# Designing an antibody against a poppy J domain protein

The target is a J domain-containing protein from Papaver, and the sequence shown may be one domain of it. The binding site is a mostly helical surface with adjoining loops.

Target sequence: MEMEIDHYVVLGLPSGERGAKLTDADIKKAYKTKALELHPDKRPDDPNANINFLKLTESYEILKDETQRKILDDRVQRQRQSSKLNAYLHKREGTASLPADIKVRMWLNNMGRF

Starting antibody Fv: VH: EVQLLESGGGLVQPGGSLRLSCAASGFTVSDYRMNWVRQAPGKGLEWVSSIFPDVDVIYYADSVKGRFTISRDNSKNTLYLQMNSLRAEDTAVYYCAGLSLSKKTEVWGQGTTVTVSS VL: DIQMTQSPSSLSASVGDRVTITCRSSQRISIYLNWYQQKPGKAPKLLIFVANNLASGVPSRFRGSGSETDFTLTISGLQPEDSATYYCQQFYNYPYTFGGGTKVEIK

Predicted complex (target, then binder):
Amino acid sequence: MEMEIDHYVVLGLPSGERGAKLTDADIKKAYKTKALELHPDKRPDDPNANINFLKLTESYEILKDETQRKILDDRVQRQRQSSKLNAYLHKREGTASLPADIKVRMWLNNMGRF
Amino acid sequence: EVQLLESGGGLVQPGGSLRLSCAASGFTVSDYRMNWVRQAPGKGLEWVSSIFPDVDVIYYADSVKGRFTISRDNSKNTLYLQMNSLRAEDTAVYYCAGLSLSKKTEVWGQGTTVTVSS
Amino acid sequence: DIQMTQSPSSLSASVGDRVTITCRSSQRISIYLNWYQQKPGKAPKLLIFVANNLASGVPSRFRGSGSETDFTLTISGLQPEDSATYYCQQFYNYPYTFGGGTKVEIK
Repeated sequence: MEMEIDHYVVLGLPSGERGAKLTDADIKKAYKTKALELHPDKRPDDPNANINFLKLTESYEILKDETQRKILDDRVQRQRQSSKLNAYLHKREGTASLPADIKVRMWLNNMGRF
Repeated sequence: EVQLLESGGGLVQPGGSLRLSCAASGFTVSDYRMNWVRQAPGKGLEWVSSIFPDVDVIYYADSVKGRFTISRDNSKNTLYLQMNSLRAEDTAVYYCAGLSLSKKTEVWGQGTTVTVSS
Repeated sequence: DIQMTQSPSSLSASVGDRVTITCRSSQRISIYLNWYQQKPGKAPKLLIFVANNLASGVPSRFRGSGSETDFTLTISGLQPEDSATYYCQQFYNYPYTFGGGTKVEIK
């Protein structure tokens, strides 16, 4: 399973349910704050300054896109539910192994939906 | 549907000025990184300028810096390139281009032709 | 400025052939390179972004590879509609620069 980029974190914002409630104005303010911090002119010795600024801008563009933001928010919600299940199963497991059907369900959730 | 449409090209004498426009439909110009790219007759592509969304971050090629100004007008959803002190080597087709994240591609206009000749 | 050297400048190939186009940068650019296709009288079209990612709507016969200074665009199973000029472009640092182009013709 590949790790997905959390674009809220890139902008220094909360993710999950709190992130999903942020307004476009909140996201724009966070982008402007990060853009001042990461501006390539302030980082002349960082060879990745330009690319890091582009990555910041890409995350902003994704969060402003209603469709792409919804995809991100839905994915983050699914990952949190999977993590809660894993924590519950490990607590109950003690020294015992997981039941096979639960392992399959966890694996499917971590692969996302198709 | 996302589209870009350039206009404002034409024939101009050296030292003259032109203003190119790039009208966008299907997305908001100020929300995305926008670029001007040009192509001289029979030649390859040359990047001219970039403008970033919602911040004052603008870049120019050395060959045009101080003569060209990129800007946008949010009320008209339009990107501009003001070209001053034009030279024969500025003769090209000028394209505007922008990122379409929802389609995972880059949207290009059809281009507008600028000819700088006596 | 980062110079992009593309080769060959032109090639002629038959339908079904495997075609390879190379792009070399004068400096290390990690993976920050795009490939574009341009047909006569038309605007460029993004084919590959960030070295090896296929753009939306681009057929899977196109493949990008490479990193740092040496990059390759491969067309496996050349089709008549692939007759075009291909450009690489680095976006690692300003000014952004394109390769000189590779014209692909069908025999």

All structures and binding effects here are computed predictions, not laboratory measurements. HC and LC mark the antibody's heavy and light chains, each numbered sequentially; unmarked residues belong to the target. Each mutant is built on and compared with the baseline, the best design so far.

## 1. What happens when HC Asp54 changes to Glu?

This CDR-H2 substitution is predicted to improve binding and enters the baseline. The aspartate forms a salt bridge with Lys28 and a hydrogen bond with Tyr60. In a shifted pose, glutamate gives up those bonds but still lies against both residues and also reaches Tyr31, while LC Phe91 loses Ile51. The longer side chain may fit this aromatic patch better.

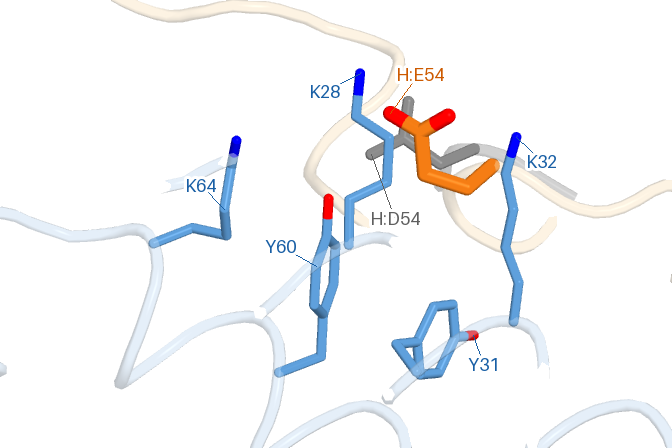
HC Asp54 to Glu, with the old side chain gray, the new one orange, and target Lys28, Tyr31, Lys32, Tyr60 and Lys64 blue. Dashes in these pictures mark polar contacts in a single prediction; a bond that most other predictions lack is treated as absent in the text.

## 2. How does LC Phe91 to Trp fare?

The mutant is far inferior by the score. In CDR-L3, phenylalanine rests against Leu54. Tryptophan adds Ile51, but neighboring LC Tyr92 loses that same contact, suggesting that the larger ring competes for space.

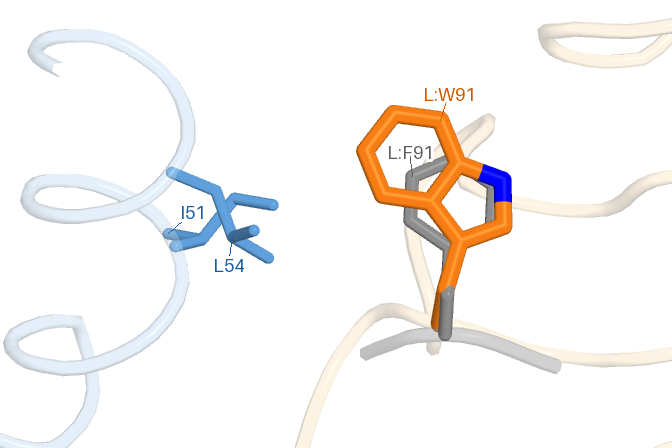
LC Phe91 to Trp beside target Ile51 and Leu54.

## 3. What comes of HC Tyr32 to Phe, HC Phe52 to Ile and LC Phe91 to Tyr?

Together they are predicted to impair binding severely. In the baseline, HC Tyr32 in CDR-H1 touches Glu61, HC Phe52 in CDR-H2 covers Phe53, Leu54 and Thr57, and LC Phe91 meets Leu54. Losing the ring over that largely hydrophobic patch could be costly, but the mutant cannot be placed reliably and no substitution is isolated.

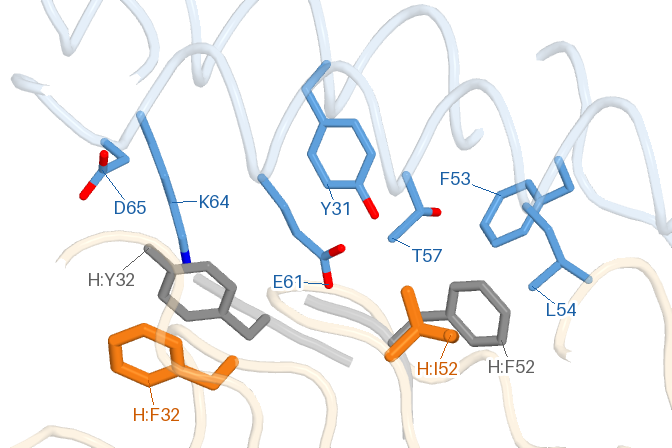
HC Phe52 to Ile and HC Tyr32 to Phe, with target Phe53, Leu54, Thr57 and Glu61.

## 4. What about HC Asp31 to Lys, HC Phe52 to Trp and HC Leu101 to Lys?

By the score, this combination is far inferior, and its position on the target is uncertain. Baseline HC Asp31 in CDR-H1 bonds with Tyr60 and pairs with Lys64, which a lysine might repel. Extra bulk at HC Phe52, or losing the CDR-H3 leucine against Glu58, could also contribute.

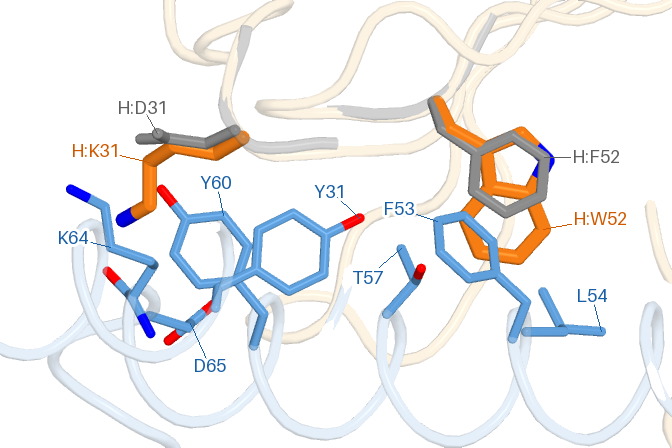
HC Phe52 to Trp and HC Asp31 to Lys, overlaid on the baseline pose near target Phe53, Leu54, Tyr60 and Lys64.

## 5. What do HC Pro53 to Phe and HC Ser102 to Leu do?

The pair is predicted to impair binding greatly, leaving no dependable pose. The CDR-H2 proline nestles among Tyr31, Thr57 and Tyr60, with a backbone hydrogen bond to Tyr31. The CDR-H3 serine sits against Ile62 and Gln68. Either place may lack room for a bulkier residue.

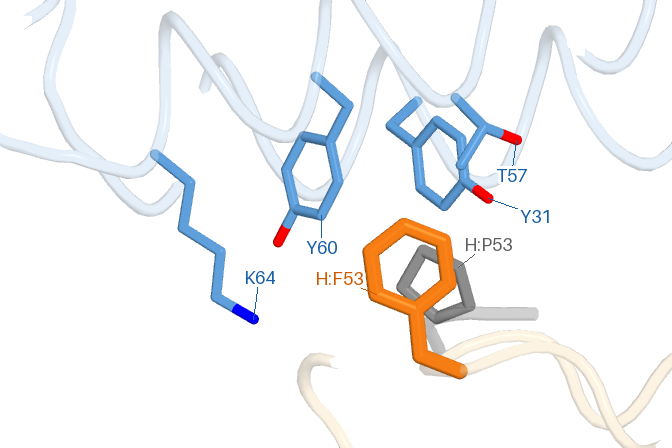
HC Pro53 to Phe among target Tyr31, Thr57, Tyr60 and Lys64.

## 6. How do HC Pro53 to Met and LC Tyr94 to His compare with the baseline?

They are far inferior by the score, and the new contacts are uncertain. LC Tyr94 in CDR-L3 only grazes Asn50, whereas the proline is well embedded and may hold its loop in shape. That makes the methionine a plausible but unproven cause.

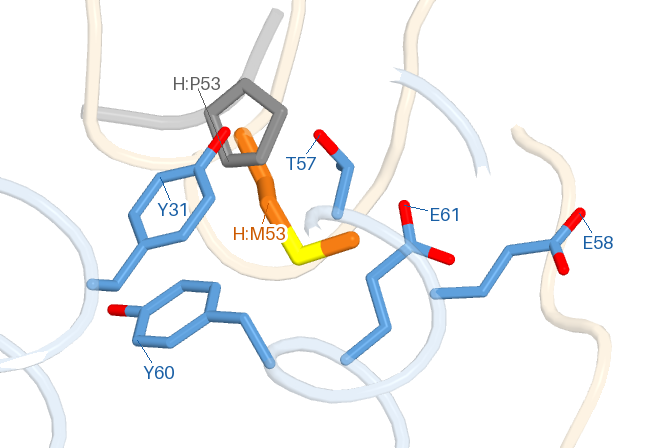
HC Pro53 to Met, overlaid on the baseline pose near target Tyr31, Thr57 and Tyr60.

## 7. What follows from HC Asp31 to Ala and HC Val57 to Ile?

These substitutions are predicted to impair binding sharply. Alanine still touches Lys64 but loses the salt bridge and the hydrogen bond to Tyr60. In CDR-H2, isoleucine keeps valine's contact with Phe53 and adds Ala35 and His39. As the pose shifts, HC Glu54 gains Lys32 and a bond to Tyr60, while HC Arg33 loses Leu54 and Glu61. The gains apparently do not cover the losses.

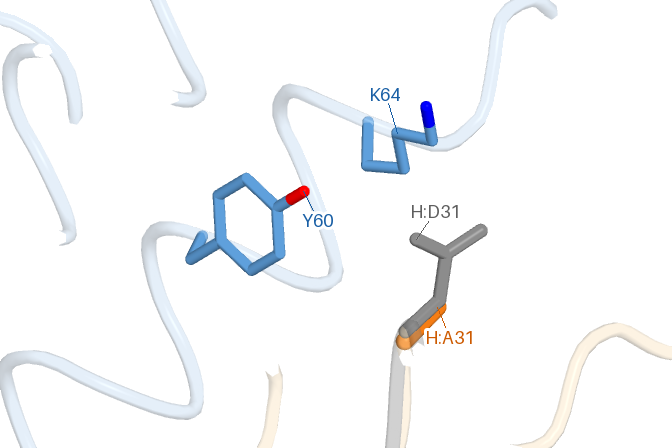
HC Asp31 to Ala near target Tyr60 and Lys64, with the old binder overlaid on the new pose.

## 8. What is the effect of LC Tyr92 to Ile and LC Asn93 to Trp?

This CDR-L3 mutant is inferior by the score. Isoleucine retains Ile51, adds Asn50 and Leu54, and makes a backbone hydrogen bond to Asn50. Tryptophan merely leans on Asn50, where asparagine forms a hydrogen bond. The pose moves, bringing HC Val55 to Ala35 and breaking the backbone bond between HC Arg33 and Glu61. The lost polar contacts may outweigh the added packing.

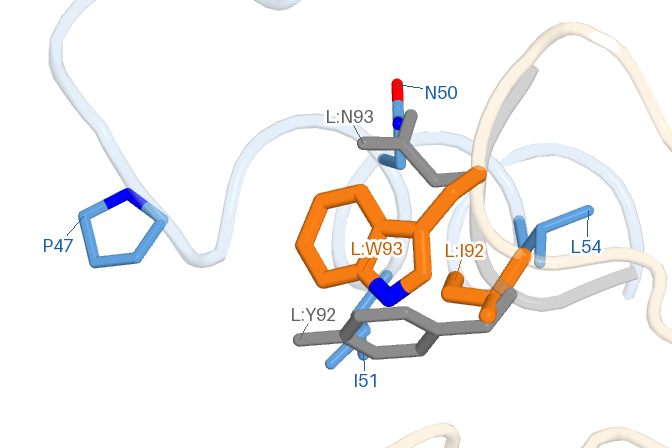
LC Tyr92 to Ile and LC Asn93 to Trp near target Asn50, Ile51 and Leu54, with the old binder overlaid on the new pose.

## 9. Where do HC Val57 to Thr and HC Tyr59 to Ala lead?

They are predicted to impair binding heavily, and no trustworthy pose emerges. Threonine puts a hydroxyl where valine meets the nonpolar Phe53, while alanine removes a ring that brushes Pro40 and Asn50. Either could unsettle this stretch of CDR-H2.

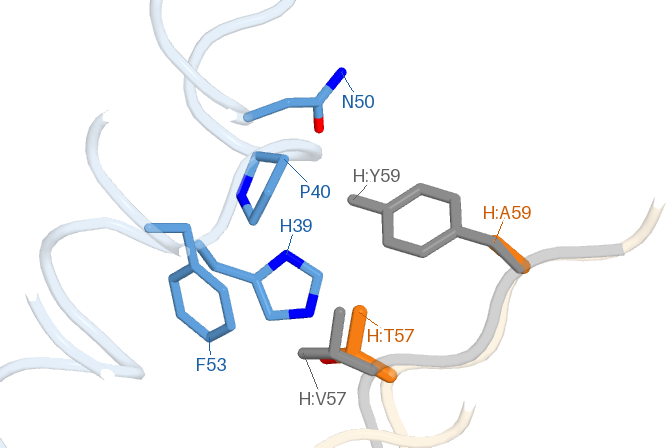
HC Val57 to Thr and HC Tyr59 to Ala, overlaid on the baseline pose near target His39, Pro40, Asn50 and Phe53.

## 10. What about LC Ala55 to Leu and LC Tyr92 to Phe?

The mutant is superior by the score, and both substitutions carry forward. LC position 55, in CDR-L2, has no lasting target contact before or after. Phenylalanine preserves the ring against Ile51. With a shift in pose, hydrogen bonds form from HC Glu54 to Tyr60 and from HC Ser100 to Glu61. The benefit may therefore be indirect, and neither substitution can be credited alone.

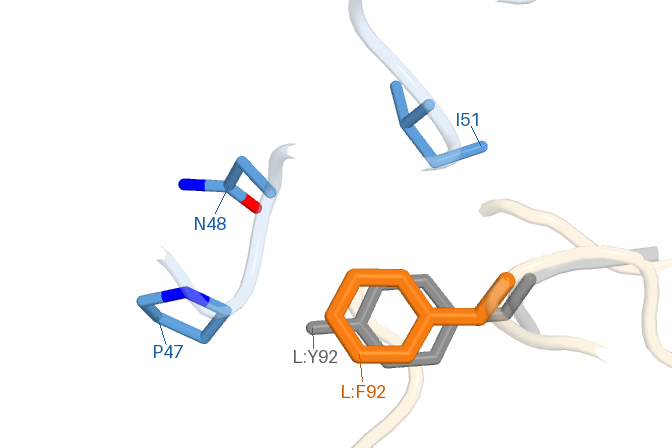
LC Tyr92 to Phe beside target Pro47, Asn48 and Ile51.

## 11. What comes of HC Ser30 to Asn, HC Arg33 to Leu and HC Thr105 to Ala?

The trio is predicted to improve binding and joins the baseline. HC positions 30 (CDR-H1) and 105 (CDR-H3) make no persistent target contact in either form. The CDR-H1 arginine lies against Leu54 and has a backbone hydrogen bond to Glu61, whereas leucine only skims Leu54.

Elsewhere, HC Pro53 loses Tyr60 but gains a backbone bond to Tyr31, HC Tyr59 settles against Pro40, and LC Tyr96 bonds to Asn50. The substituted residues' own contacts do not explain the gain; better seating of the surrounding loops might.

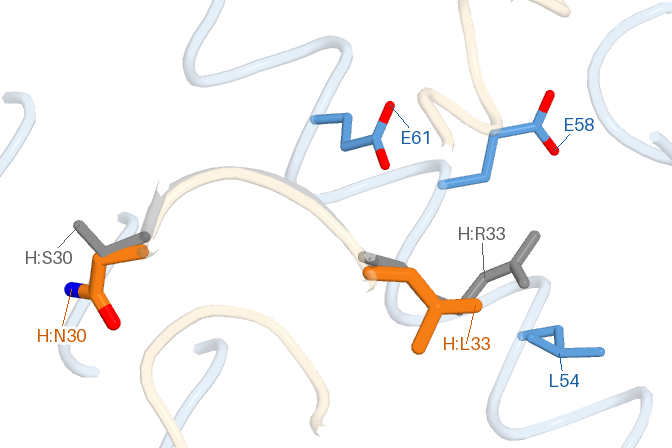
HC Arg33 to Leu and HC Ser30 to Asn, with target Leu54, Glu58 and Glu61.

## 12. How do HC Leu101 to Lys and LC Asn93 to Lys fare?

The result is far inferior by the score and cannot be positioned with confidence. HC Leu101 now spans Leu54, Thr57 and Glu58, with a backbone hydrogen bond to Glu61, while LC Asn93 hardly reaches Asn50. Despite the nearby glutamates, the leucine's place may call for nonpolar packing. Mutant 4 agrees, although neither tests this lysine alone.

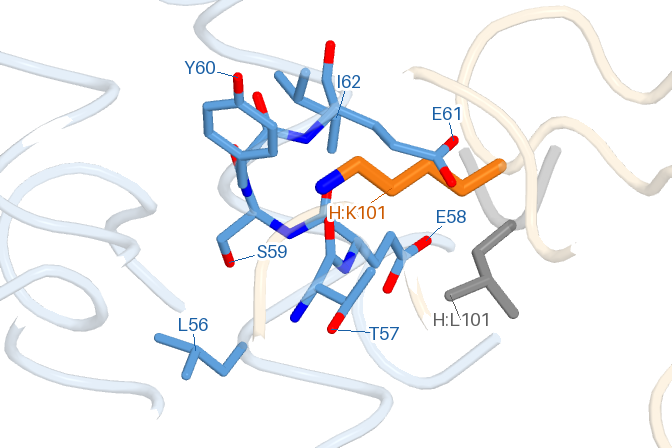
HC Leu101 to Lys, overlaid on the baseline pose near target Thr57, Glu58 and Glu61.

## 13. What happens with HC Tyr32 to Lys, HC Glu54 to Asp and LC Phe92 to Tyr?

Predicted binding is about unchanged, so the baseline stays. Lysine loses the ring's contact with Glu61. Aspartate gives up Tyr31 but forms salt bridges with Lys28 and Lys64 and a hydrogen bond with Tyr60. The restored LC tyrosine adds hydrogen bonds to Asn48 and the Pro47 backbone. Meanwhile, HC Pro53 loses its bond to Tyr31 and HC Val55 leaves Ala35, so gains and losses may cancel.

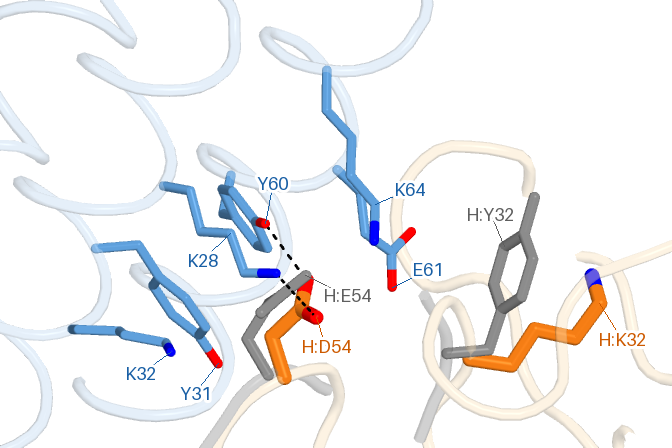
HC Glu54 to Asp and HC Tyr32 to Lys, with target Lys28, Tyr31, Tyr60, Glu61 and Lys64.

## 14. What does HC Ser102 to Lys do?

This substitution alone is predicted to impair binding severely. Serine tucks against Ile62 and hydrogen-bonds to Glu61 and Gln68, with a backbone bond to Glu61 as well. The mutant has no reliable pose, but lysine is probably too long for this close polar network, whatever its attraction to Glu61.

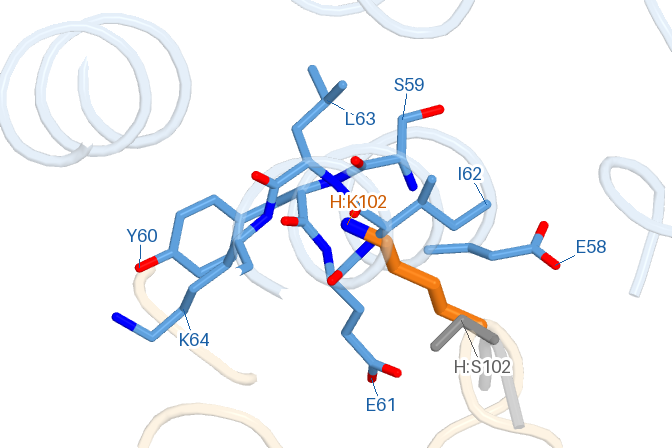
HC Ser102 to Lys, overlaid on the baseline pose near target Glu58, Glu61 and Ile62.

## 15. What follows from HC Pro53 to Met and LC Tyr94 to Leu?

By the score, the pair is far inferior, and its placement is unresolved. The baseline proline touches Thr57 and has its backbone bond to Tyr31. LC Tyr94 now hydrogen-bonds to Asp41, which a leucine side chain cannot do. Mutants 5 and 6 also point toward the proline, but either loss could matter here.

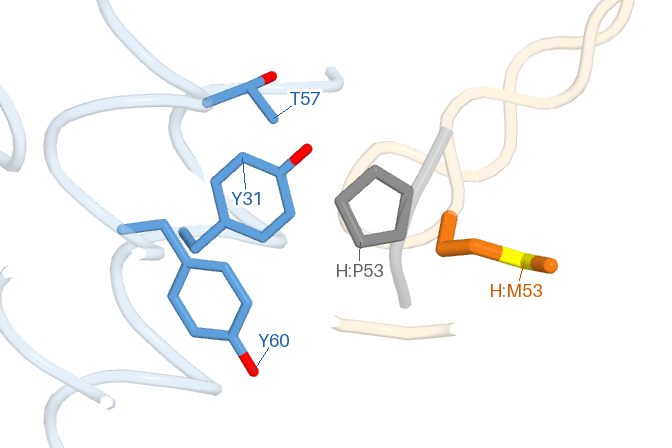
HC Pro53 to Met, overlaid on the baseline pose near target Tyr31, Thr57 and Tyr60.

## Which design comes out best?

Mutant 11 leads. It is far superior to the start by the score, and its interface is confidently predicted. It carries HC Ser30 to Asn, HC Arg33 to Leu, HC Asp54 to Glu, HC Thr105 to Ala, LC Ala55 to Leu and LC Tyr92 to Phe.

Final sequence: VH: EVQLLESGGGLVQPGGSLRLSCAASGFTVNDYLMNWVRQAPGKGLEWVSSIFPEVDVIYYADSVKGRFTISRDNSKNTLYLQMNSLRAEDTAVYYCAGLSLSKKAEVWGQGTTVTVSS VL: DIQMTQSPSSLSASVGDRVTITCRSSQRISIYLNWYQQKPGKAPKLLIFVANNLLSGVPSRFRGSGSETDFTLTISGLQPEDSATYYCQQFFNYPYTFGGGTKVEIK

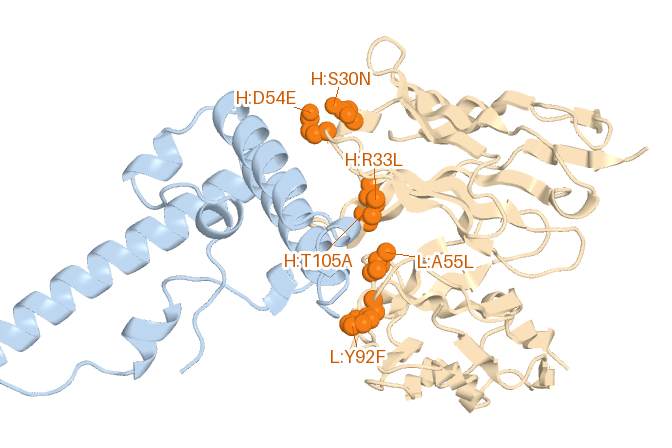
The final complex, with the target pale blue, the binder pale orange and side chains that differ from the start as orange spheres.

## What does this target want from a binder?

The predictions favor a hydrophobic center, with HC Phe52, HC Val57 and HC Leu101 covering Phe53, Leu54 and Thr57. Beside them, LC Phe91 meets Leu54, and phenylalanine or perhaps tyrosine at LC position 92 meets Ile51.

Around that center, they favor acidic side chains facing the target's lysines: HC Asp31 at Lys64 and HC Glu54 at Lys28, although aspartate can serve there in combination with other substitutions. Compact residues suit the close approaches, with HC Pro53 by Tyr31 and HC Ser100 and HC Ser102 bonding to Glu61. HC Lys103 pairs with Asp65, while LC Tyr94 and LC Tyr96 bond to Asp41 and Asn50, respectively.

The clearest things to avoid are tryptophan at LC position 91 and lysine at HC position 102, each predicted to impair binding on its own. Combined substitutions argue more tentatively against replacing HC Asp31, HC Phe52, HC Pro53, HC Val57 or LC Tyr94, and against lysine at HC position 101.